Biochemist: This site poses a mixed chemical problem: a binder has to cover exposed hydrophobic side chains on neighbouring helices while accommodating the charges around them. The target is a NadR/Ttd14 AAA domain-containing protein from Pseudomonadota, and the binder is a 77-residue minibinder.

Target: MPKPQRICLIGAECSGKSTLAQALAAHFGGLWVPEQLRVFCEQQGRTPRADEQAAIMRVQFDQEEQAAAQAMQTGCAYVFCDSAPLLTAVYSDHYFADRSLFDCAHALHARYALTLVLAPDLPWQPDGLQRDGEAVRAAVHTRLQQALQTMHVPQIEVAGLGDARLQAAIEAVETLTC

Starting binder: MEEFKEEFREFFKEALEEAKKNGNKRAAVLLEFLISIFDKDPEDFDFVFRFLPGSEDEFFFSIAAKFFEKILKKKEQ

The two are predicted to dock like this:
């Protein structure tokens, strides 16, 4: 059986990652993996501390490995990952000036067949647990672009609204079959 | 490669202690993660090479080189 292809959806807050990952999974008959940073925030009722970032990155990896194993067993061609270790590293740098996660995050990024970089062009809305605003969204997006520029990984920027955004993402994923 | 499992784990733990002693937080985070992955999937040696951030990080490159050298010596015995 061919290995399932992992497709990372990465972008700043309010970029539509989760909605798009689920829609792609439905369209291609694949699996999706929720963003574990968001799971942490929902379970703990707070944002993580600096010393919790490596563990969140580890849980993201474990959940993606588990989904890939399940996809192989069930014949799913794709696993759509909401976020990646790289985003955790960017947040750790931004909030804590802690750049120690980048080497691990970069190495783990080689697992993705494609990175969909979501433009921050959706309306920003406050999150009660993360109150950082549109300026932080822009800063995080810039940091992600900078990191991805040095990694030489397959990546496509996805922009637009509604069905156009989904169609652009579908077309990007279809490049893996050419 | 299961026959080298304990050598792998011991090597990573020694490297981790050296990284902590030297204040190398980047290496310490990477090595802790390698050890945790190794306990789950010890057959996947390509993780050692995936955790090399290129030739620019001499610590990670030296870890991979020493590990590869150790494995070659074991296979010749």

Structural biologist: Every structure and outcome here is a computational prediction, with no assay behind it. Each round modifies the best design so far. Substitutions are always in the binder, and the residues they contact are the target's.

Biochemist: Round 1 is R26->K + L30->I, in the binder's second helix. R26 touches S100 and forms a salt bridge with D103, while L30 rests on C104. How is predicted binding affected?

Structural biologist: Negatively. The variant has no reliable pose, so contacts can't tell us which substitution is responsible.

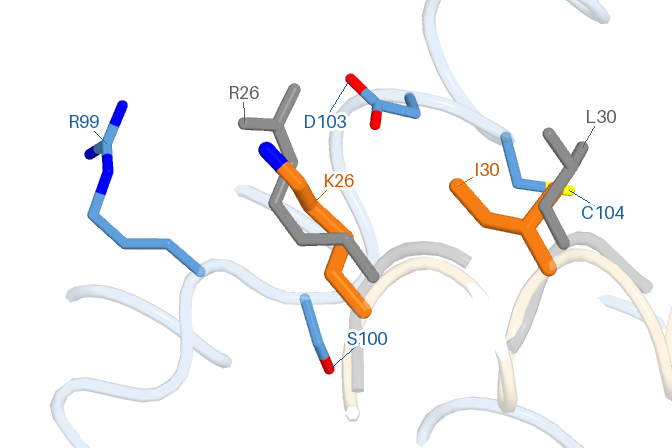
R26->K + L30->I overlaid on the earlier pose near target S100, D103 and C104, with old side chains gray, new ones orange and target residues blue. Dashes in these pictures mark polar contacts in a single prediction; the discussion ignores those that don't recur across predictions.

Biochemist: Round 2 is F33->M + S36->H + K40->V, along the same helix. F33 covers R58, F61, C104 and L108, S36 hydrogen-bonds to R58, and K40 pairs with D62 near the like-charged R58. Does this improve predicted binding?

Structural biologist: No, it makes it worse. Again the placement is too uncertain to interpret.

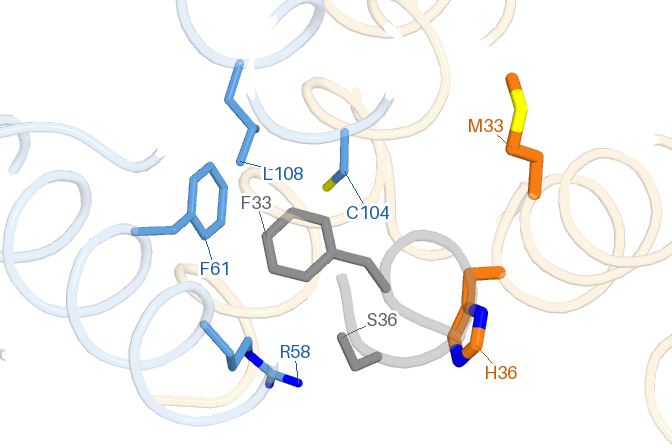
F33->M + S36->H overlaid on the earlier pose near target R58, F61, C104 and L108.

Biochemist: Round 3 takes S36->H alone, replacing that hydrogen-bond partner of R58. Is the binder predicted to become less sticky?

Structural biologist: No, stickier, and we keep it. H36 lies against R58 and D62 and hydrogen-bonds to D62. Its ring probably helps by offering both packing surface and polar nitrogens.

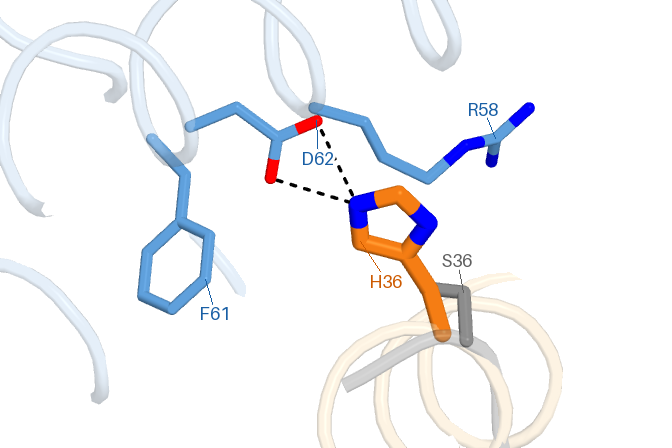
S36->H beside target R58, F61 and D62.

Biochemist: Round 4 is V29->N, also in the second helix, where valine touches L101. Does it hurt predicted binding?

Structural biologist: No, it helps, and it stays. N29 still touches L101 and adds hydrogen bonds to the side chain and backbone of S100. An amide seems well suited to this exposed loop.

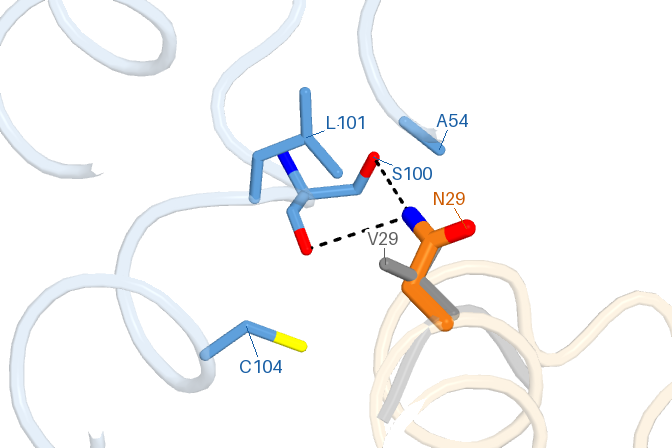
V29->N beside target S100 and L101.

Biochemist: Round 5 is F33->M + R50->L. F33 now covers M57, R58, F61, C104 and L108, while R50, in the third helix, grazes A107 and A110. What happens to predicted binding?

Structural biologist: It improves, and both carry forward. M33 keeps the same partners and L50 also brushes R111, though binder F47 loses contact with L108. Removing a positive charge near the target's R111 may help, but neither substitution is isolated.

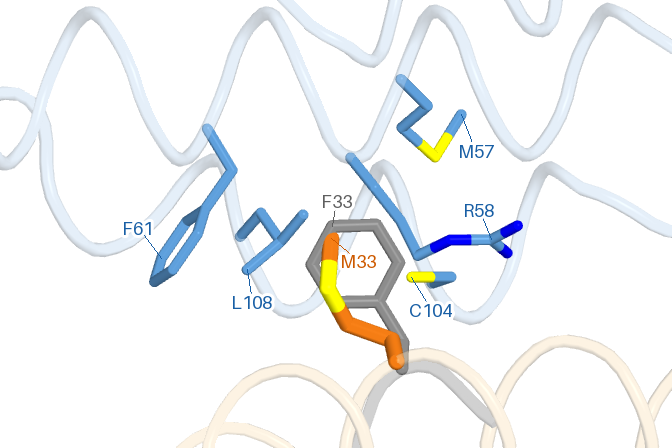
F33->M among target M57, R58, F61, C104 and L108.

Biochemist: Round 6 is F8->I + G54->A + F61->K, in the binder's first helix, a loop and its fourth helix, respectively. None has a steady contact with the target. Does predicted binding improve?

Structural biologist: Yes, and all three are kept. Only the binder's new A54 reaches the target, lightly, at D103 and A107. Binder F47 gains the target's F61 and R111, and R26 moves its packing from S100 to D103. The effect may be indirect, and the contacts don't single out a cause.

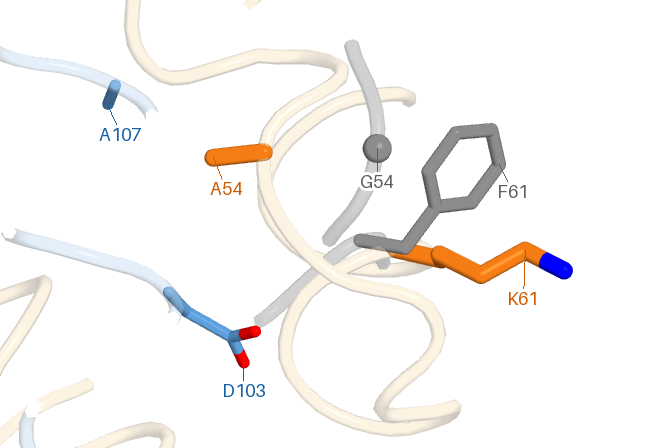
Binder G54->A + F61->K, shown with target D103 and A107.

Biochemist: Round 7 is R26->K + H36->Y + I37->M. R26 pairs with D103, H36 engages R58 and D62, and I37 leans on the target's F61. Is the binder expected to be less sticky?

Structural biologist: Yes, much less, so we drop these. The binder shifts: K26 goes to D98, S100, L101 and the target's A54, Y36 to F61 and E65, and M37 to L108 and R111. Binder F47 and F51 lose packing. The new contacts apparently can't replace the old arrangement.

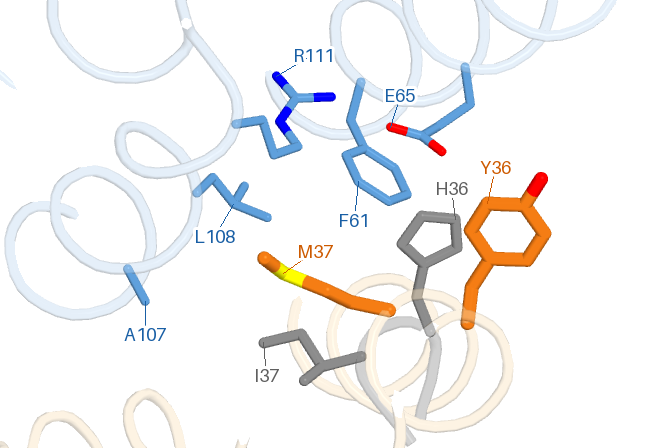
H36->Y + I37->M near target F61, E65, L108 and R111, with the old binder overlaid on the new pose.

Biochemist: Round 8 is L30->I + F47->H. L30 touches D103 and C104, and F47, in the third helix, touches the target's F61 and R111. Does this hurt predicted binding?

Structural biologist: No, it's essentially unchanged, and we don't adopt it. Both keep their partners, plausibly because the shapes are similar. That casts suspicion on R26->K in round 1, although the background differs.

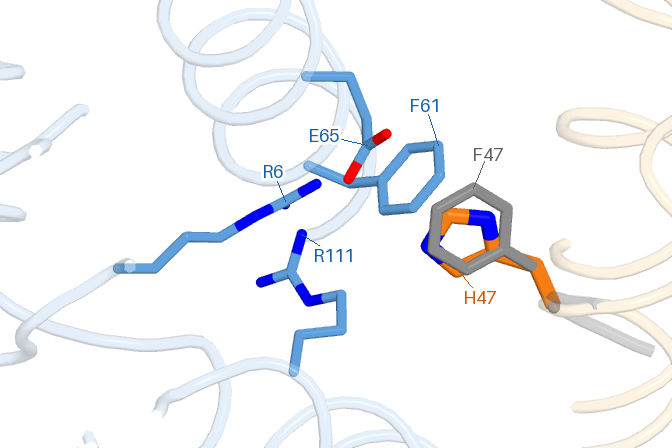
F47->H near target F61, E65 and R111.

Biochemist: Round 9 is F51->Y, in the third helix, where phenylalanine sits on C104, A107 and L108. How does predicted binding respond?

Structural biologist: It weakens, so F51 stays. Y51 touches D103 and A107 but leaves C104 and L108, and binder F47 loses its packing too. The added hydroxyl probably fits poorly on this nonpolar patch.

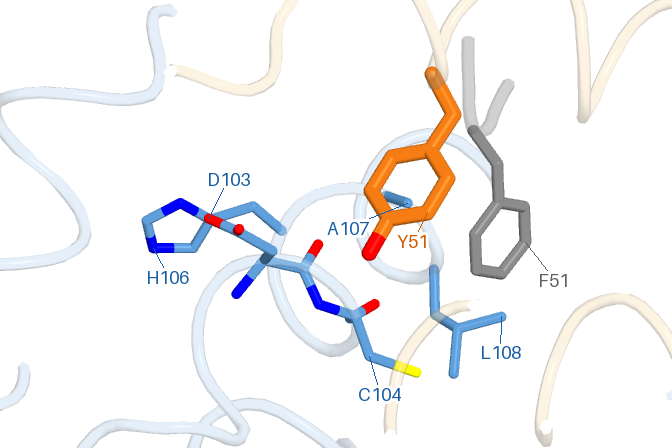
F51->Y near target D103, C104, A107 and L108.

Biochemist: Round 10 is K25->R, at a second-helix lysine that forms a salt bridge with D98. Does it improve predicted binding?

Structural biologist: No, it's roughly neutral, and K25 remains. Arginine makes the same bridge, so either positive side chain seems to serve.

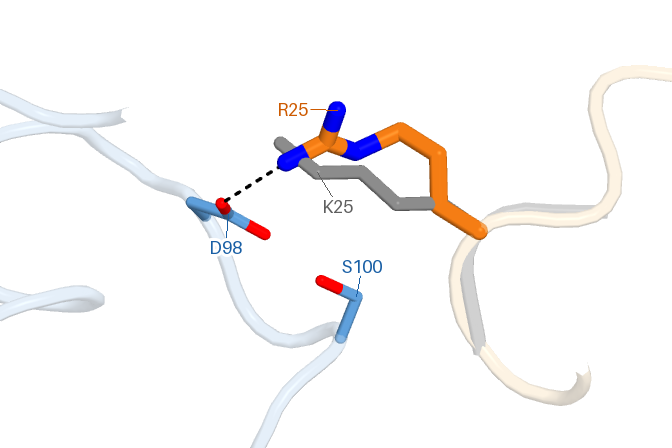
K25->R beside target D98 and S100.

Biochemist: Round 11 is N29->L + F47->Y. N29 hydrogen-bonds to S100 and touches L101, while F47 lies on the target's F61 and R111. Does modelled stickiness fall?

Structural biologist: Yes, sharply, and both are discarded. The binder moves, putting L29 on the target's A54 and Y47 on A110. Binder K25 loses D98, and R26 leaves D103 for D98, S100 and L101. Leucine's side chain can't hydrogen-bond, which may contribute, but tyrosine could also be responsible.

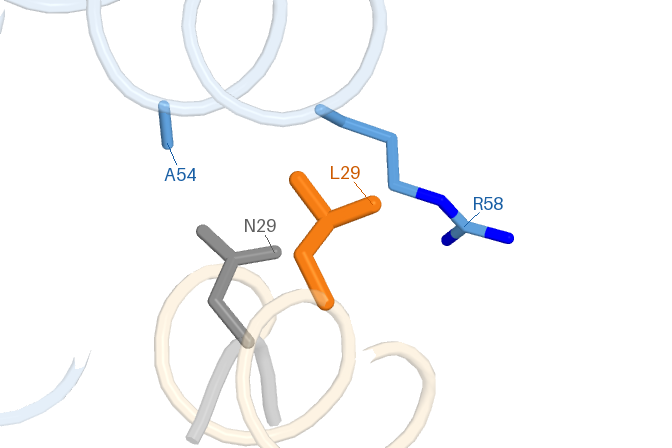
N29->L near target A54 and R58, with the old binder overlaid on the new pose.

Biochemist: Round 12 is the reversal M33->F. Methionine currently touches M57, R58 and L108. Does it hurt predicted binding?

Structural biologist: No, there's little difference, and M33 stays. Phenylalanine adds the target's F61 and C104 without evident benefit, so either large hydrophobic residue seems adequate. Round 5's gain may therefore owe more to R50->L.

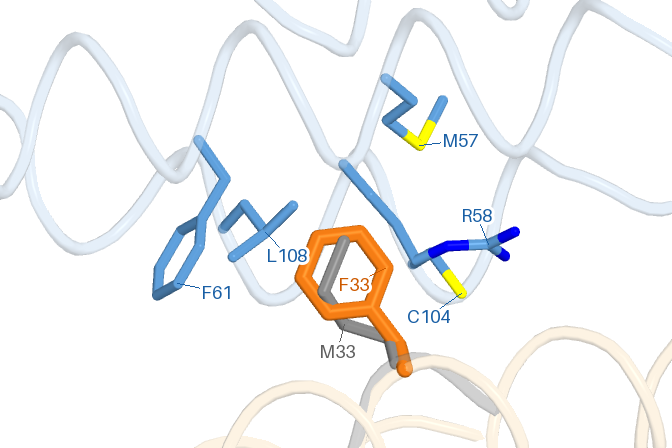
M33->F among target M57, R58, F61, C104 and L108.

Biochemist: Round 13 is K25->E + L30->K. K25 pairs with D98, and L30 rests on D103 and C104. How is predicted binding affected?

Structural biologist: Very negatively, with no dependable pose, so we keep neither. Glutamate could repel D98, and lysine could bury a charge against C104, but we can't separate the two.

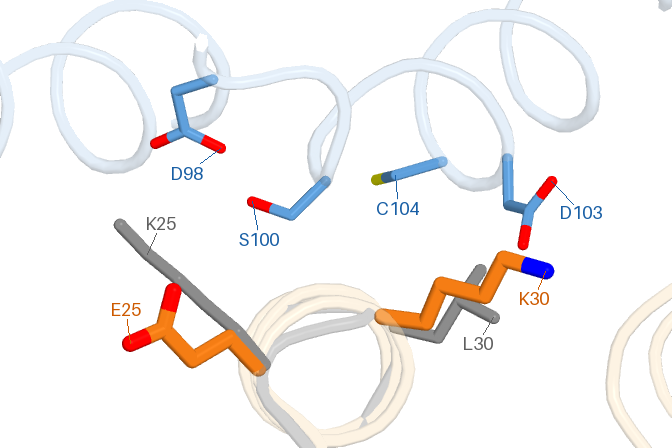
K25->E + L30->K overlaid on the earlier pose near target D98, S100, D103 and C104.

Biochemist: Round 14 is N29->Y alone, replacing the amide that bonds to S100 and touches L101. Does predicted binding improve?

Structural biologist: No, it worsens, and N29 remains. Y29 touches the target's A54, S100 and L101 but makes no hydrogen bonds there. Together with valine and leucine, this suggests that a small polar group matters more than bulk.

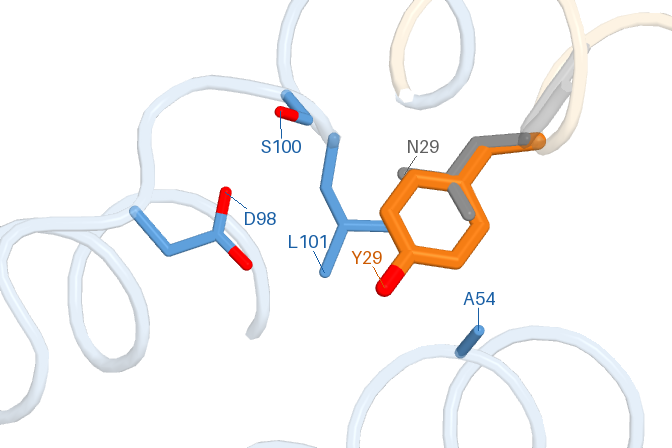
N29->Y near target A54, S100 and L101.

Biochemist: Round 15 is K25->L + M33->T. K25 bridges to D98, and M33 covers M57, R58 and L108. Is the binder predicted to be less sticky?

Structural biologist: Yes, and we drop both. L25 touches S100 without a salt bridge, T33 reaches only R58 and C104, and binder N29 loses its bond to the S100 backbone. Lost charge, reduced hydrophobic coverage or both could explain it.

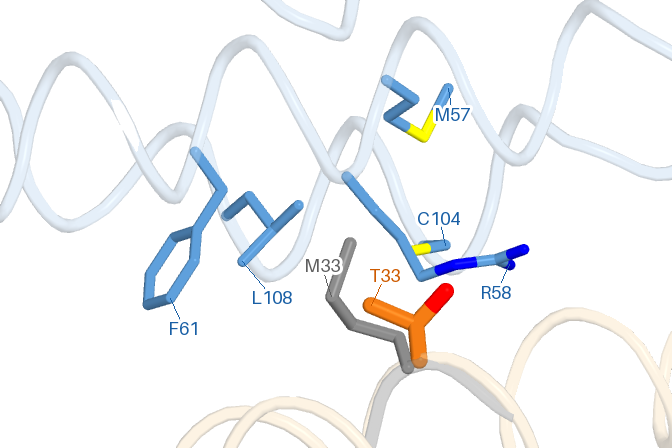
M33->T among target M57, R58, F61, C104 and L108.

Biochemist: Round 16 is E32->A + I37->V, in the second helix. E32 forms a salt bridge with R58, and I37 touches the target's F61. Does this hurt predicted binding?

Structural biologist: No, it helps, and both are kept. V37 still touches the target's F61, while A32 has no steady partner. Binder N29 loses its bond to the S100 backbone, and F51 loses C104. These contacts don't explain the gain.

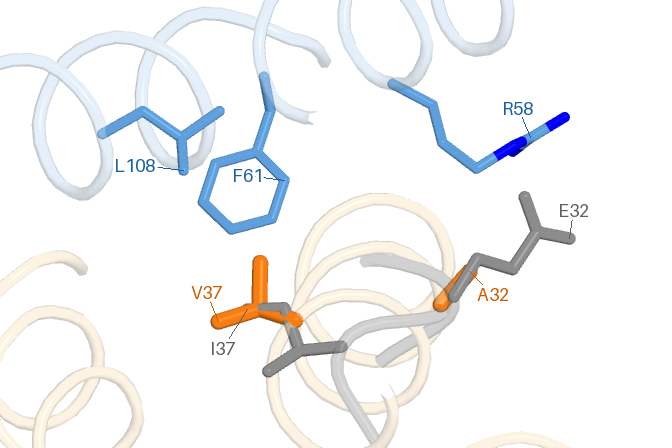
E32->A + I37->V near target R58, F61 and L108.

Biochemist: Which design is best overall?

Structural biologist: That one, with a confidently modelled interface and far better predicted binding than the start. It carries F8->I + V29->N + E32->A + F33->M + S36->H + I37->V + R50->L + G54->A + F61->K.

Final binder: MEEFKEEIREFFKEALEEAKKNGNKRAANLLAMLIHVFDKDPEDFDFVFLFLPASEDEFFKSIAAKFFEKILKKKEQ

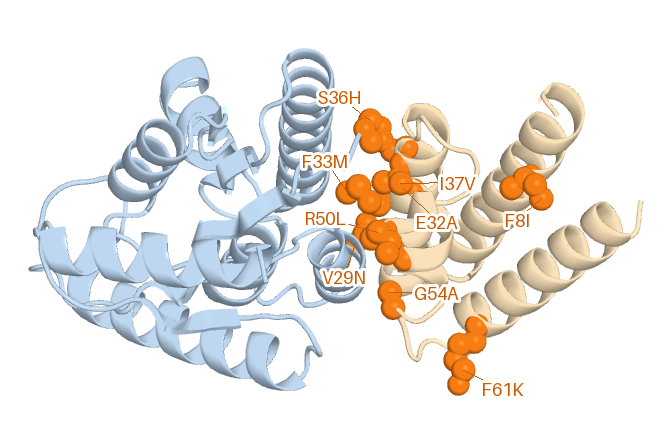
The final complex, with the target pale blue, the binder pale orange and side chains that differ from the start as orange spheres.

Biochemist: So what does this target want from a binder?

Structural biologist: The predictions favor a hydrophobic centre with matched polar edges. In the centre, binder position 33 takes methionine or phenylalanine over M57, R58, C104 and L108. Leucine or isoleucine at 30 covers C104, and F51 covers A107 and L108. Binder V37, K40 and F47 surround the target's F61, with histidine apparently tolerated at 47.

At the edges, the predictions favor lysine or arginine at 25 for D98, arginine at 26 for D103, asparagine at 29 for S100 and histidine at 36 for D62. They disfavor tyrosine at 29 or 51. With less certainty, since these come in combinations, they also argue against removing the positive charge at 25, lysine at 26 or 30, threonine at 33, and tyrosine at 36 or 47.